# Mutating a nanobody against a Maritalea MmcQ/YjbR protein

The target is an MmcQ/YjbR family DNA-binding protein from Maritalea.

Target sequence: MLSREEFEAYCFALPHTTHVVQWGNASVFKIGGKIFAIYSRWDTEDKDIISFKASDDSFRILPEQTGIAPAKYLARAKWVQVNEDAGWSAEDFHAYIENAYKIVFAKLPKKVKDTL

Starting nanobody, numbered sequentially along its chain: QVQLQESGGGLVQAGGSLRLSCAASGSISDTATLTWYRQAPGKQREWVATMRHSGSIRYASSVEGRFTLSRDNAKNTVYLQMNSLKPEDTAVYYCNLFQDFESYWGQGTQVTVSS

Computed backbone of the complex, before any changes:
């Protein structure tokens, strides 16, 4: 599981990202004003979770793994959440966060892309 | 395509200072991000600090207030000024350049802080 600091460091390294703390204490990263990844403690078991925008295929497949579920309030937007029980490496988190960034970036209006 | 060279490591007494350099050559993007990592023997690589091309900087909590990033754009070089060094800062320090979703790594420079 990435720590909050490691999550923020990776998201900060991606081009043109912005950061805000919202919804109590969730660490929220955006590209072009659109959220792509969130670090939070929304689970009642007090576990950290990382939530991110998923591809259509990842949204269907990933929740079959232990520790991975559709993000409850973001499931219609095809978000997943991952906790420590998934046993993911830092590299696994980086790959899916990067893909989330790319999915959201690709959908940005051209005018927004041009200002970045 | 991008090459990185760290320098400036060495042996220093606790409370002392060192300045590390990361010199970059090759095709450097205007979205490139430079990060320092460190790795102590038997430990996982640890994030230290990151500078975006825009000049925005973040530090790990363990080094904030003691370490300072700066750059010389004419030389394509980023500096890590390390003050108030502690034995727990002993590690090999690596610079990483992240651009176009690829990482480029230097070979590392050893920093040893004696008590």
């Amino acid at each position: 599981m990435l720590s909050r600091e490691e999550f923020e460091a990776y998201c900060f390294a991606l081009p043109h990202t912005t950061h805000v703390v919202q919804w109590g204490n969730a660490s929220v990263f955006k590209i072009g004003g659109k959220i792509f990844a969130i670090y939070s403690r929304w689970d009642t078991e007090d576990k950290d979770i990382i939530s991110f925008k998923a591809s259509d295929d990842s949204f269907r497949i990933l929740p079959e793994q232990t520790g991975i579920a559709p993000a409850k309030y973001l499931a219609r937007a095809k978000w997943v959440q991952v906790n420590e029980d998934a046993g993911w490496s830092a590299e696994d988190f980086h790959a899916y966060i990067e893909n989330a960034y790319k999915i959201v970036f690709a959908k940005l209006p051209k005018k927004v892309k041009d200002t970045l | 395509q991008v090459q990185l060279q760290e320098s400036g490591g060495g042996l220093v007494q606790a409370g002392g200072s060192l300045r590390l350099s990361c010199a970059a050559s090759g095709s450097i993007s205007d979205t490139a991000t430079l990060t320092w990592y460190r790795q102590a023997p038997g430990k996982q690589r640890e994030w230290v600090a990151t500078m975006r091309h825009s000049g925005s900087i973040r530090y790990a909590s363990s080094v904030e207030g003691r370490f300072t990033l700066s750059r010389d754009n004419a030389k394509n070089t980023v500096y890590l000024q390390m003050n108030s060094l502690k034995p727990e800062d002993t590690a090999v320090y690596y610079c990483n350049l992240f651009q176009d979703f690829e990482s480029y790594w230097g070979q590392g420079t050893q920093v040893t802080v004696s008590s």

Nothing here has been measured in an assay; all structures and effects on binding are a model's predictions.

1. The first candidate carries F101R in CDR3, replacing a phenylalanine that lies against target L14, E98, Y101 and K102. Its predicted grip on the target is greatly loosened, so the starting design remains the reference, the best design so far. The candidate cannot be placed with confidence. Arginine probably substitutes poorly for a ring nestled among nonpolar side-chain surfaces.

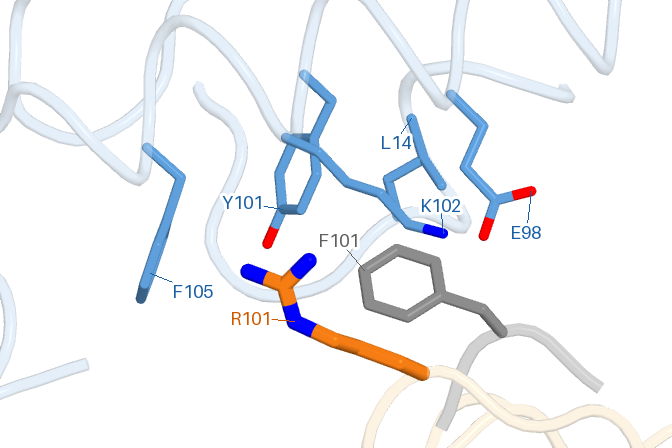
Binder mutation F101R, with the old side chain gray, the new one orange, and target L14, E98, Y101, K102 and F105 blue. Only one of the repeated predictions is pictured each time, with dashes for its possible hydrogen bonds; the description keeps to bonds found in a majority of the models.

2. F101Q exchanges the same ring, next to target L14 and Y101, for a neutral amide. This mutation is predicted to be highly detrimental to binding. No reliable complex emerges, which suggests that positive charge alone does not account for the arginine result.

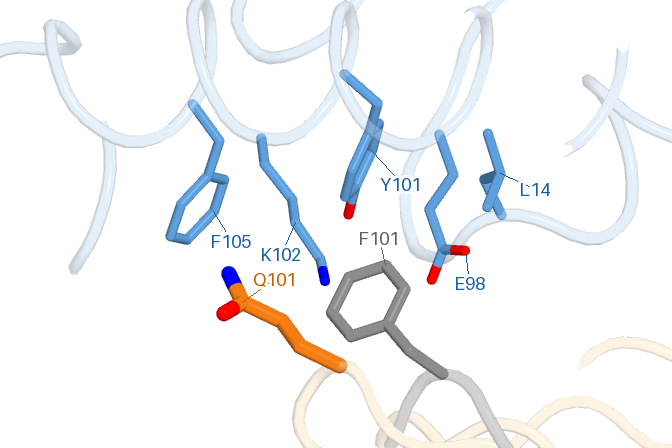
Binder mutation F101Q beside target L14, E98, Y101, K102 and F105.

3. F101K puts lysine where the phenylalanine touches both acidic E98 and basic K102 of the target. Carrying it, the binder forms a modelled interaction far weaker than that of the reference. Its placement is uncertain, and any attraction to E98 apparently cannot repay the lost aromatic packing.

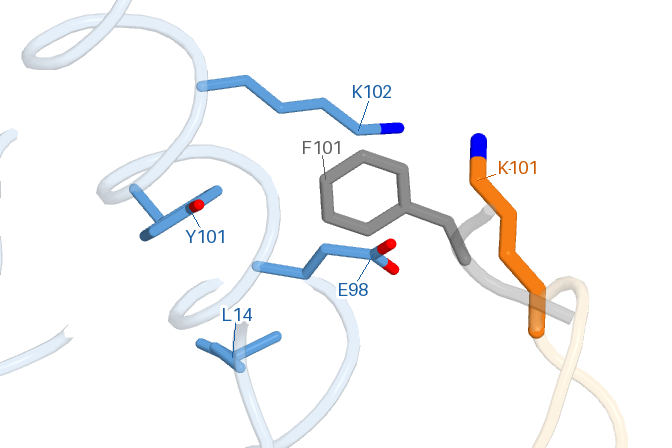
Binder mutation F101K with target L14, E98, Y101 and K102.

4. This candidate combines S56G and I57V in CDR2 with F101E. Binder S56 rests on target F12, I57 only grazes it, and F101 occupies the patch around target L14. As a result of these mutations, predicted affinity decreases sharply. There is no dependable structure and the effects cannot be separated, although the earlier candidates make the missing phenylalanine a likely contributor.

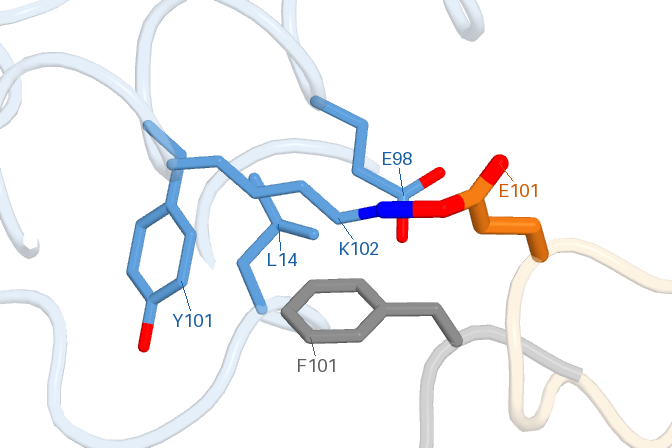
Binder mutation F101E near target L14, E98, Y101 and K102.

5. R58N shortens a CDR2 arginine that makes a salt bridge with target E8, lies against F12 and hydrogen bonds to H19. The computed interface is worse than that of the reference. The new contacts are uncertain, but asparagine has neither the charge for the salt bridge nor, probably, the reach to span these partners.

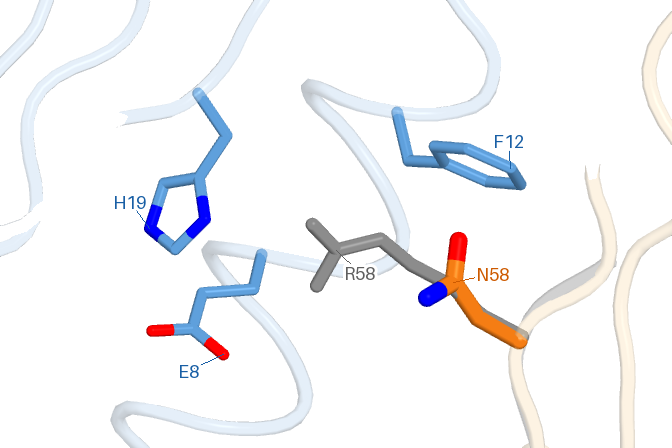
Binder mutation R58N laid onto the reference pose, with target E8, F12 and H19.

6. R52K changes another CDR2 arginine. This one leans on target F12 and hydrogen bonds to the backbones of F12 and T17 and to the T17 side chain. For this variant, the expected strength of binding shrinks greatly. No bound arrangement is well defined. Since lysine keeps the charge, the site probably depends on arginine's flat guanidinium group, which donates hydrogen bonds in several directions.

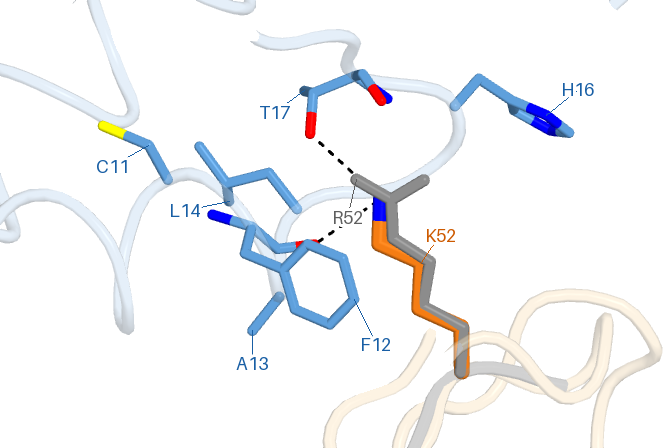
Binder mutation R52K beside target C11, F12, A13, L14, H16 and T17.

7. The binder is altered by R52W and R58F, putting aromatic rings in place of the arginines that engage target E8, F12, T17 and H19. Its modelled hold is thereby much loosened. The nanobody has no clear position. Rings could in principle pack with F12, but they are unlikely to replace the arginines' polar network.

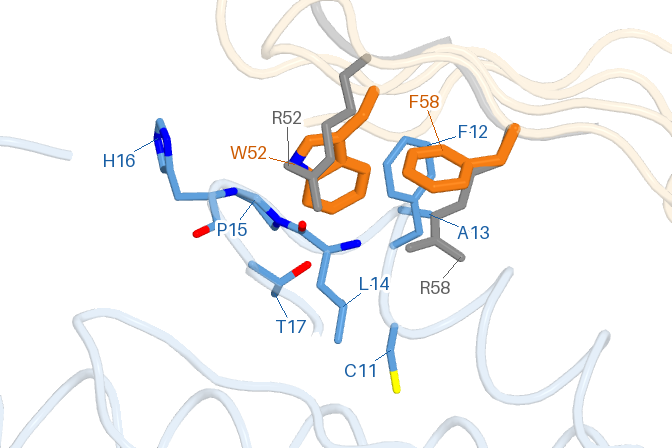
Binder mutations R52W and R58F laid onto the reference pose, with target residues C11 through T17.

8. T33N, T50F and R58N come together. Binder T33 in CDR1 touches target A13 and hydrogen bonds to its backbone, T50 in CDR2 meets target F12, and R58 pairs with target E8. The combination is predicted to be very harmful to binding. It yields no trustworthy structure. R58N is already unfavorable alone, and the larger residues at 33 and 50 may add crowding.

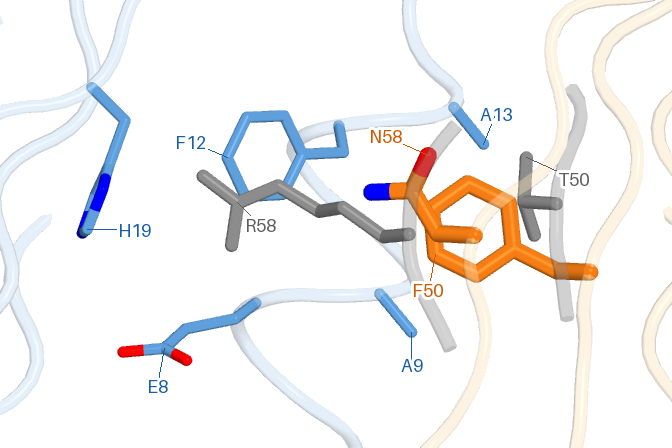
Binder mutations R58N and T50F with target E8, A9, F12, A13 and H19.

9. T50M replaces only the compact threonine beside target F12. With methionine there, the binder forms a predicted interaction weaker than that of the reference. Its contacts cannot be assigned reliably; one possibility is that a long side chain has too little room against the target helix.

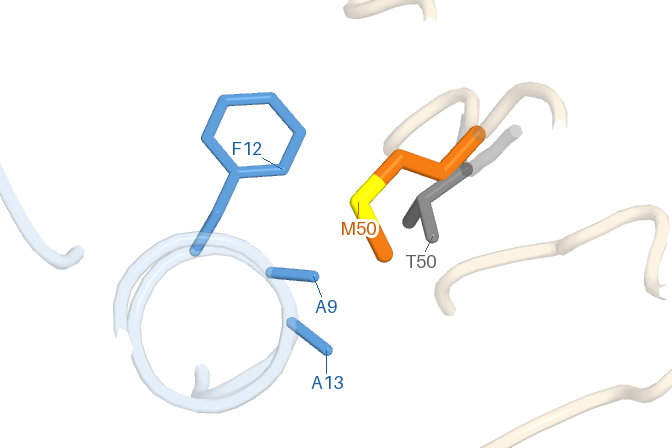
Binder mutation T50M beside target A9, F12 and A13.

10. S56Q and I57S change neighboring CDR2 residues, the serine resting on target F12 and the isoleucine just brushing it. As a result, computed affinity increases greatly, and this candidate becomes the reference. Q56 still lies against F12, while S57 remains peripheral. Glutamine may cover the ring more fully, and serine may remove exposed hydrophobic surface, but this comparison cannot divide the credit.

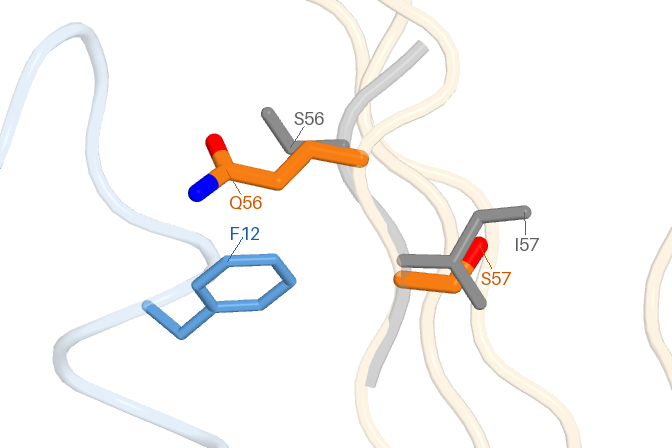
Binder mutations S56Q and I57S beside target F12.

11. S57R places a long, charged side chain where the new serine scarcely reaches target F12. The predicted interface is poorer than that of the reference. Arginine makes the same marginal contact, so the contacts do not explain the loss.

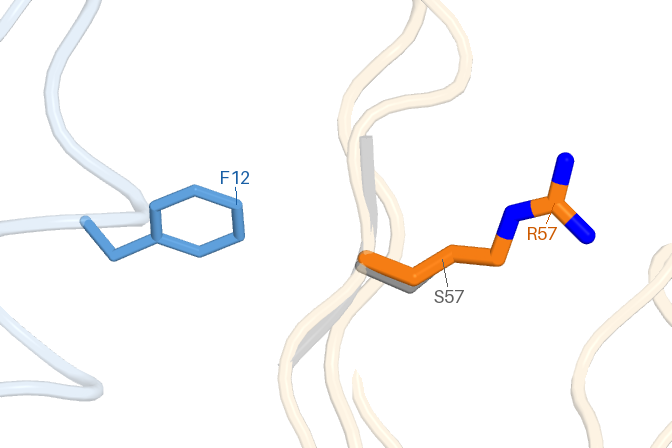
Binder mutation S57R near target F12.

12. R58W removes the arginine that, in the current reference, pairs with target E8 and lies along F12. For this variant, the modelled strength of binding falls steeply. No convincing complex is found. Tryptophan offers ample packing surface but, like asparagine, no charge, which points to the importance of the salt bridge.

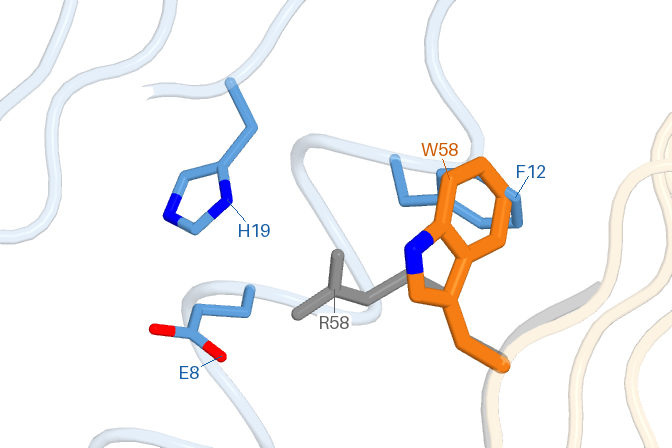
Binder mutation R58W laid onto the reference pose, with target E8, F12 and H19.

13. Q56A trims the glutamine on target F12 to a methyl side chain. The binder's predicted grip is thereby loosened. A56 hardly reaches the ring. Because S57 is unchanged, this isolates a contribution from Q56, most likely through having enough length to pack against F12.

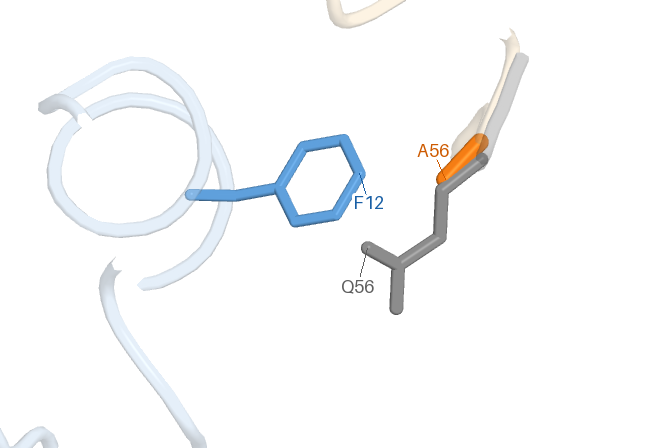
Binder mutation Q56A beside target F12.

14. T33S removes a methyl group from the CDR1 threonine, which in the current reference touches target A13 without its original hydrogen bond. The mutation is predicted to be beneficial for binding and joins Q56 and S57 in the reference. S33 keeps the packing and bonds to the A13 backbone. The smaller residue may let its hydroxyl turn more freely toward that partner.

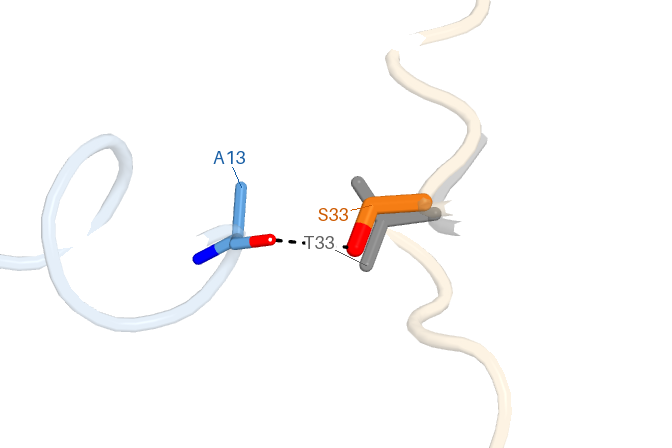
Binder mutation T33S beside target A13.

15. F98L replaces a CDR3 phenylalanine that sits against target L14. Carrying leucine, the binder is expected to interact more weakly than the reference does. L98 meets target A13 instead, suggesting that the shorter side chain gives up useful hydrophobic contact with L14.

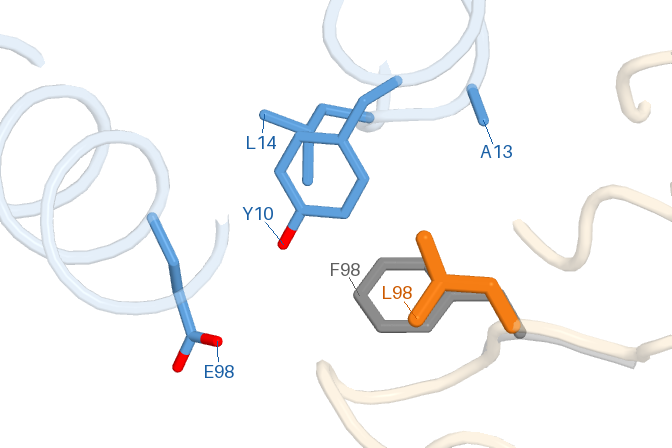
Binder mutation F98L with target Y10, A13, L14 and E98.

16. This candidate pairs S57T, at the fringe of target F12, with F98L, again removing the ring from target L14. As a result, predicted affinity decreases. T57 only skims F12, and L98 again settles on target A13. The outcome resembles that of F98L alone, so threonine offers no evident compensation.

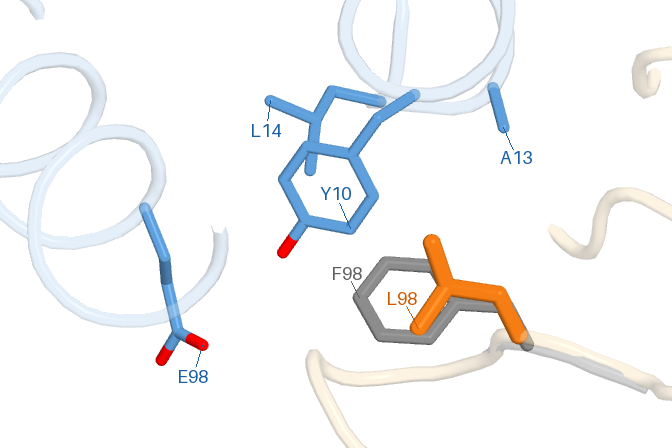
The F98L mutation of this pair, near target Y10, A13, L14 and E98.

17. T50I and R58P change two binder residues that contact target F12, with R58 also supplying the salt bridge to target E8. The computed interface is far worse than that of the reference. The bound geometry is unresolved. Proline removes the charge and may distort the CDR2 backbone, while isoleucine's share of the loss is unknown.

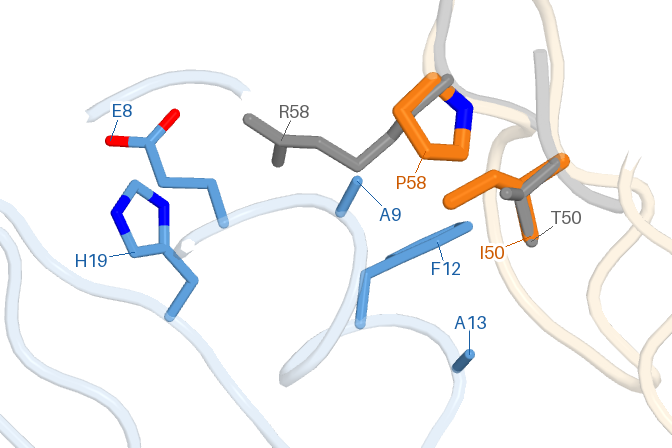
Binder mutations R58P and T50I laid onto the reference pose, with target E8, A9, F12, A13 and H19.

18. H53Y is combined with S57T and F98L. Binder H53 in CDR2 has no lasting target contact, S57 grazes target F12, and F98 rests on target L14. For this variant, the predicted strength of binding grows, and all three mutations enter the reference. T57 stays peripheral, L98 meets target A13, and binder T31 gains contact with target H16. Only H53Y distinguishes this design from candidate 16, so it accounts for the difference between them. Yet Y53 makes no persistent contact itself, and may act indirectly by shifting neighboring CDR1.

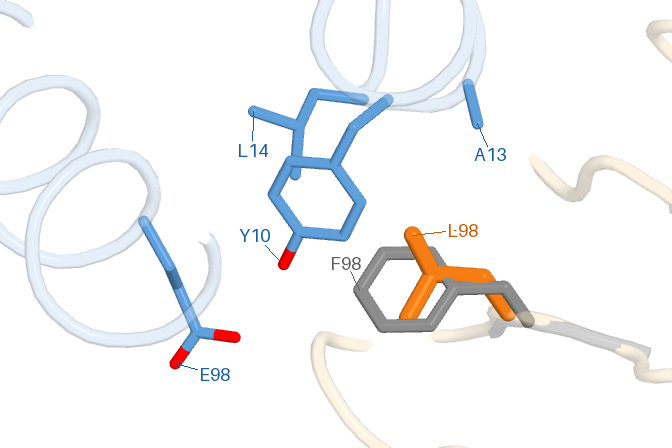
The F98L mutation of this candidate, beside target Y10, A13, L14 and E98.

19. The binder is altered by L98Y and D100G in CDR3, where L98 touches target A13 and D100 has no stable partner on the target. Its predicted grip stays about as it was, and the reference is retained. Y98 reaches target L14 and hydrogen bonds to target E98, but binder F101 loses its own contact with L14. These changes may offset each other, and the effect of the flexible glycine is not isolated.

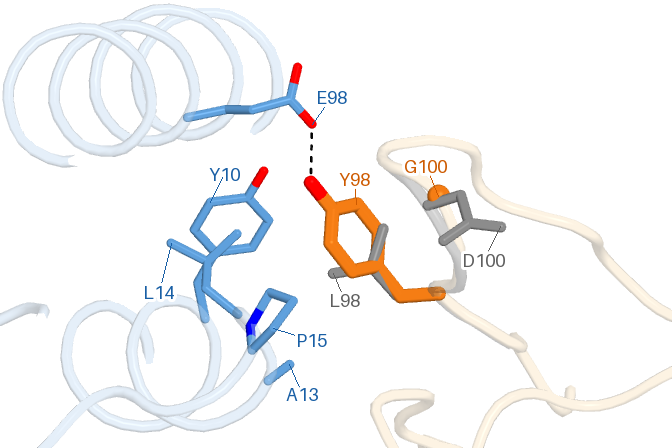
Binder mutations L98Y and D100G with target Y10, A13, L14, P15 and E98.

The best design overall is candidate 18, which carries T33S, H53Y, S56Q, I57T and F98L relative to the start. It is predicted to bind far better than the starting nanobody, and its interface is modelled with confidence.

Final sequence: QVQLQESGGGLVQAGGSLRLSCAASGSISDTASLTWYRQAPGKQREWVATMRYSGQTRYASSVEGRFTLSRDNAKNTVYLQMNSLKPEDTAVYYCNLLQDFESYWGQGTQVTVSS

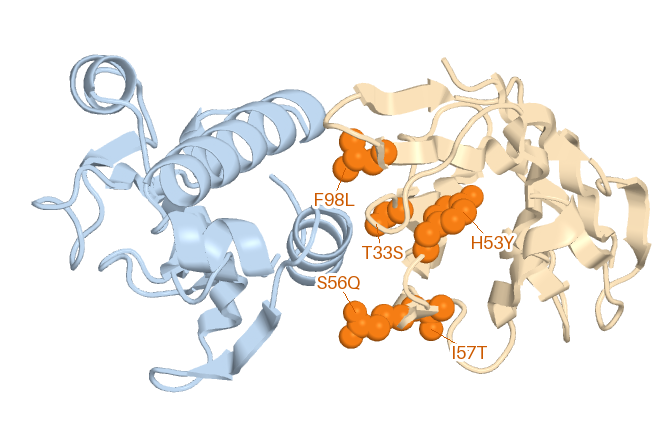
The whole final complex, with the target pale blue, the binder pale orange and the side chains that differ from the start as orange spheres.

The predictions favor a binder whose CDR2 surrounds target F12 and anchors itself to the polar groups nearby. Arginine suits binder position 52, bonding to target F12 and T17, and position 58, reaching target E8 and H19. Compact threonine at 50 and longer glutamine at 56 complete the packing around the ring. In CDR1, a small hydroxyl residue at 33 suits the target A13 backbone, while T31 meets target P15 and H16. Framework W47 lies on target E5 and A9, and S61 hydrogen bonds to E5, though neither is varied here.

In CDR3, the predictions favor phenylalanine at binder position 101, against target L14, E98, Y101 and K102. Position 98 is more tolerant, but its final leucine is unfavorable alone and is carried forward in company with H53Y, a helpful mutation with no steady contact of its own. The changes to avoid, by these predictions, are charged or polar residues at 101, replacement of either arginine (even by lysine at 52), methionine and perhaps other bulky residues at 50, alanine at 56 and arginine at 57.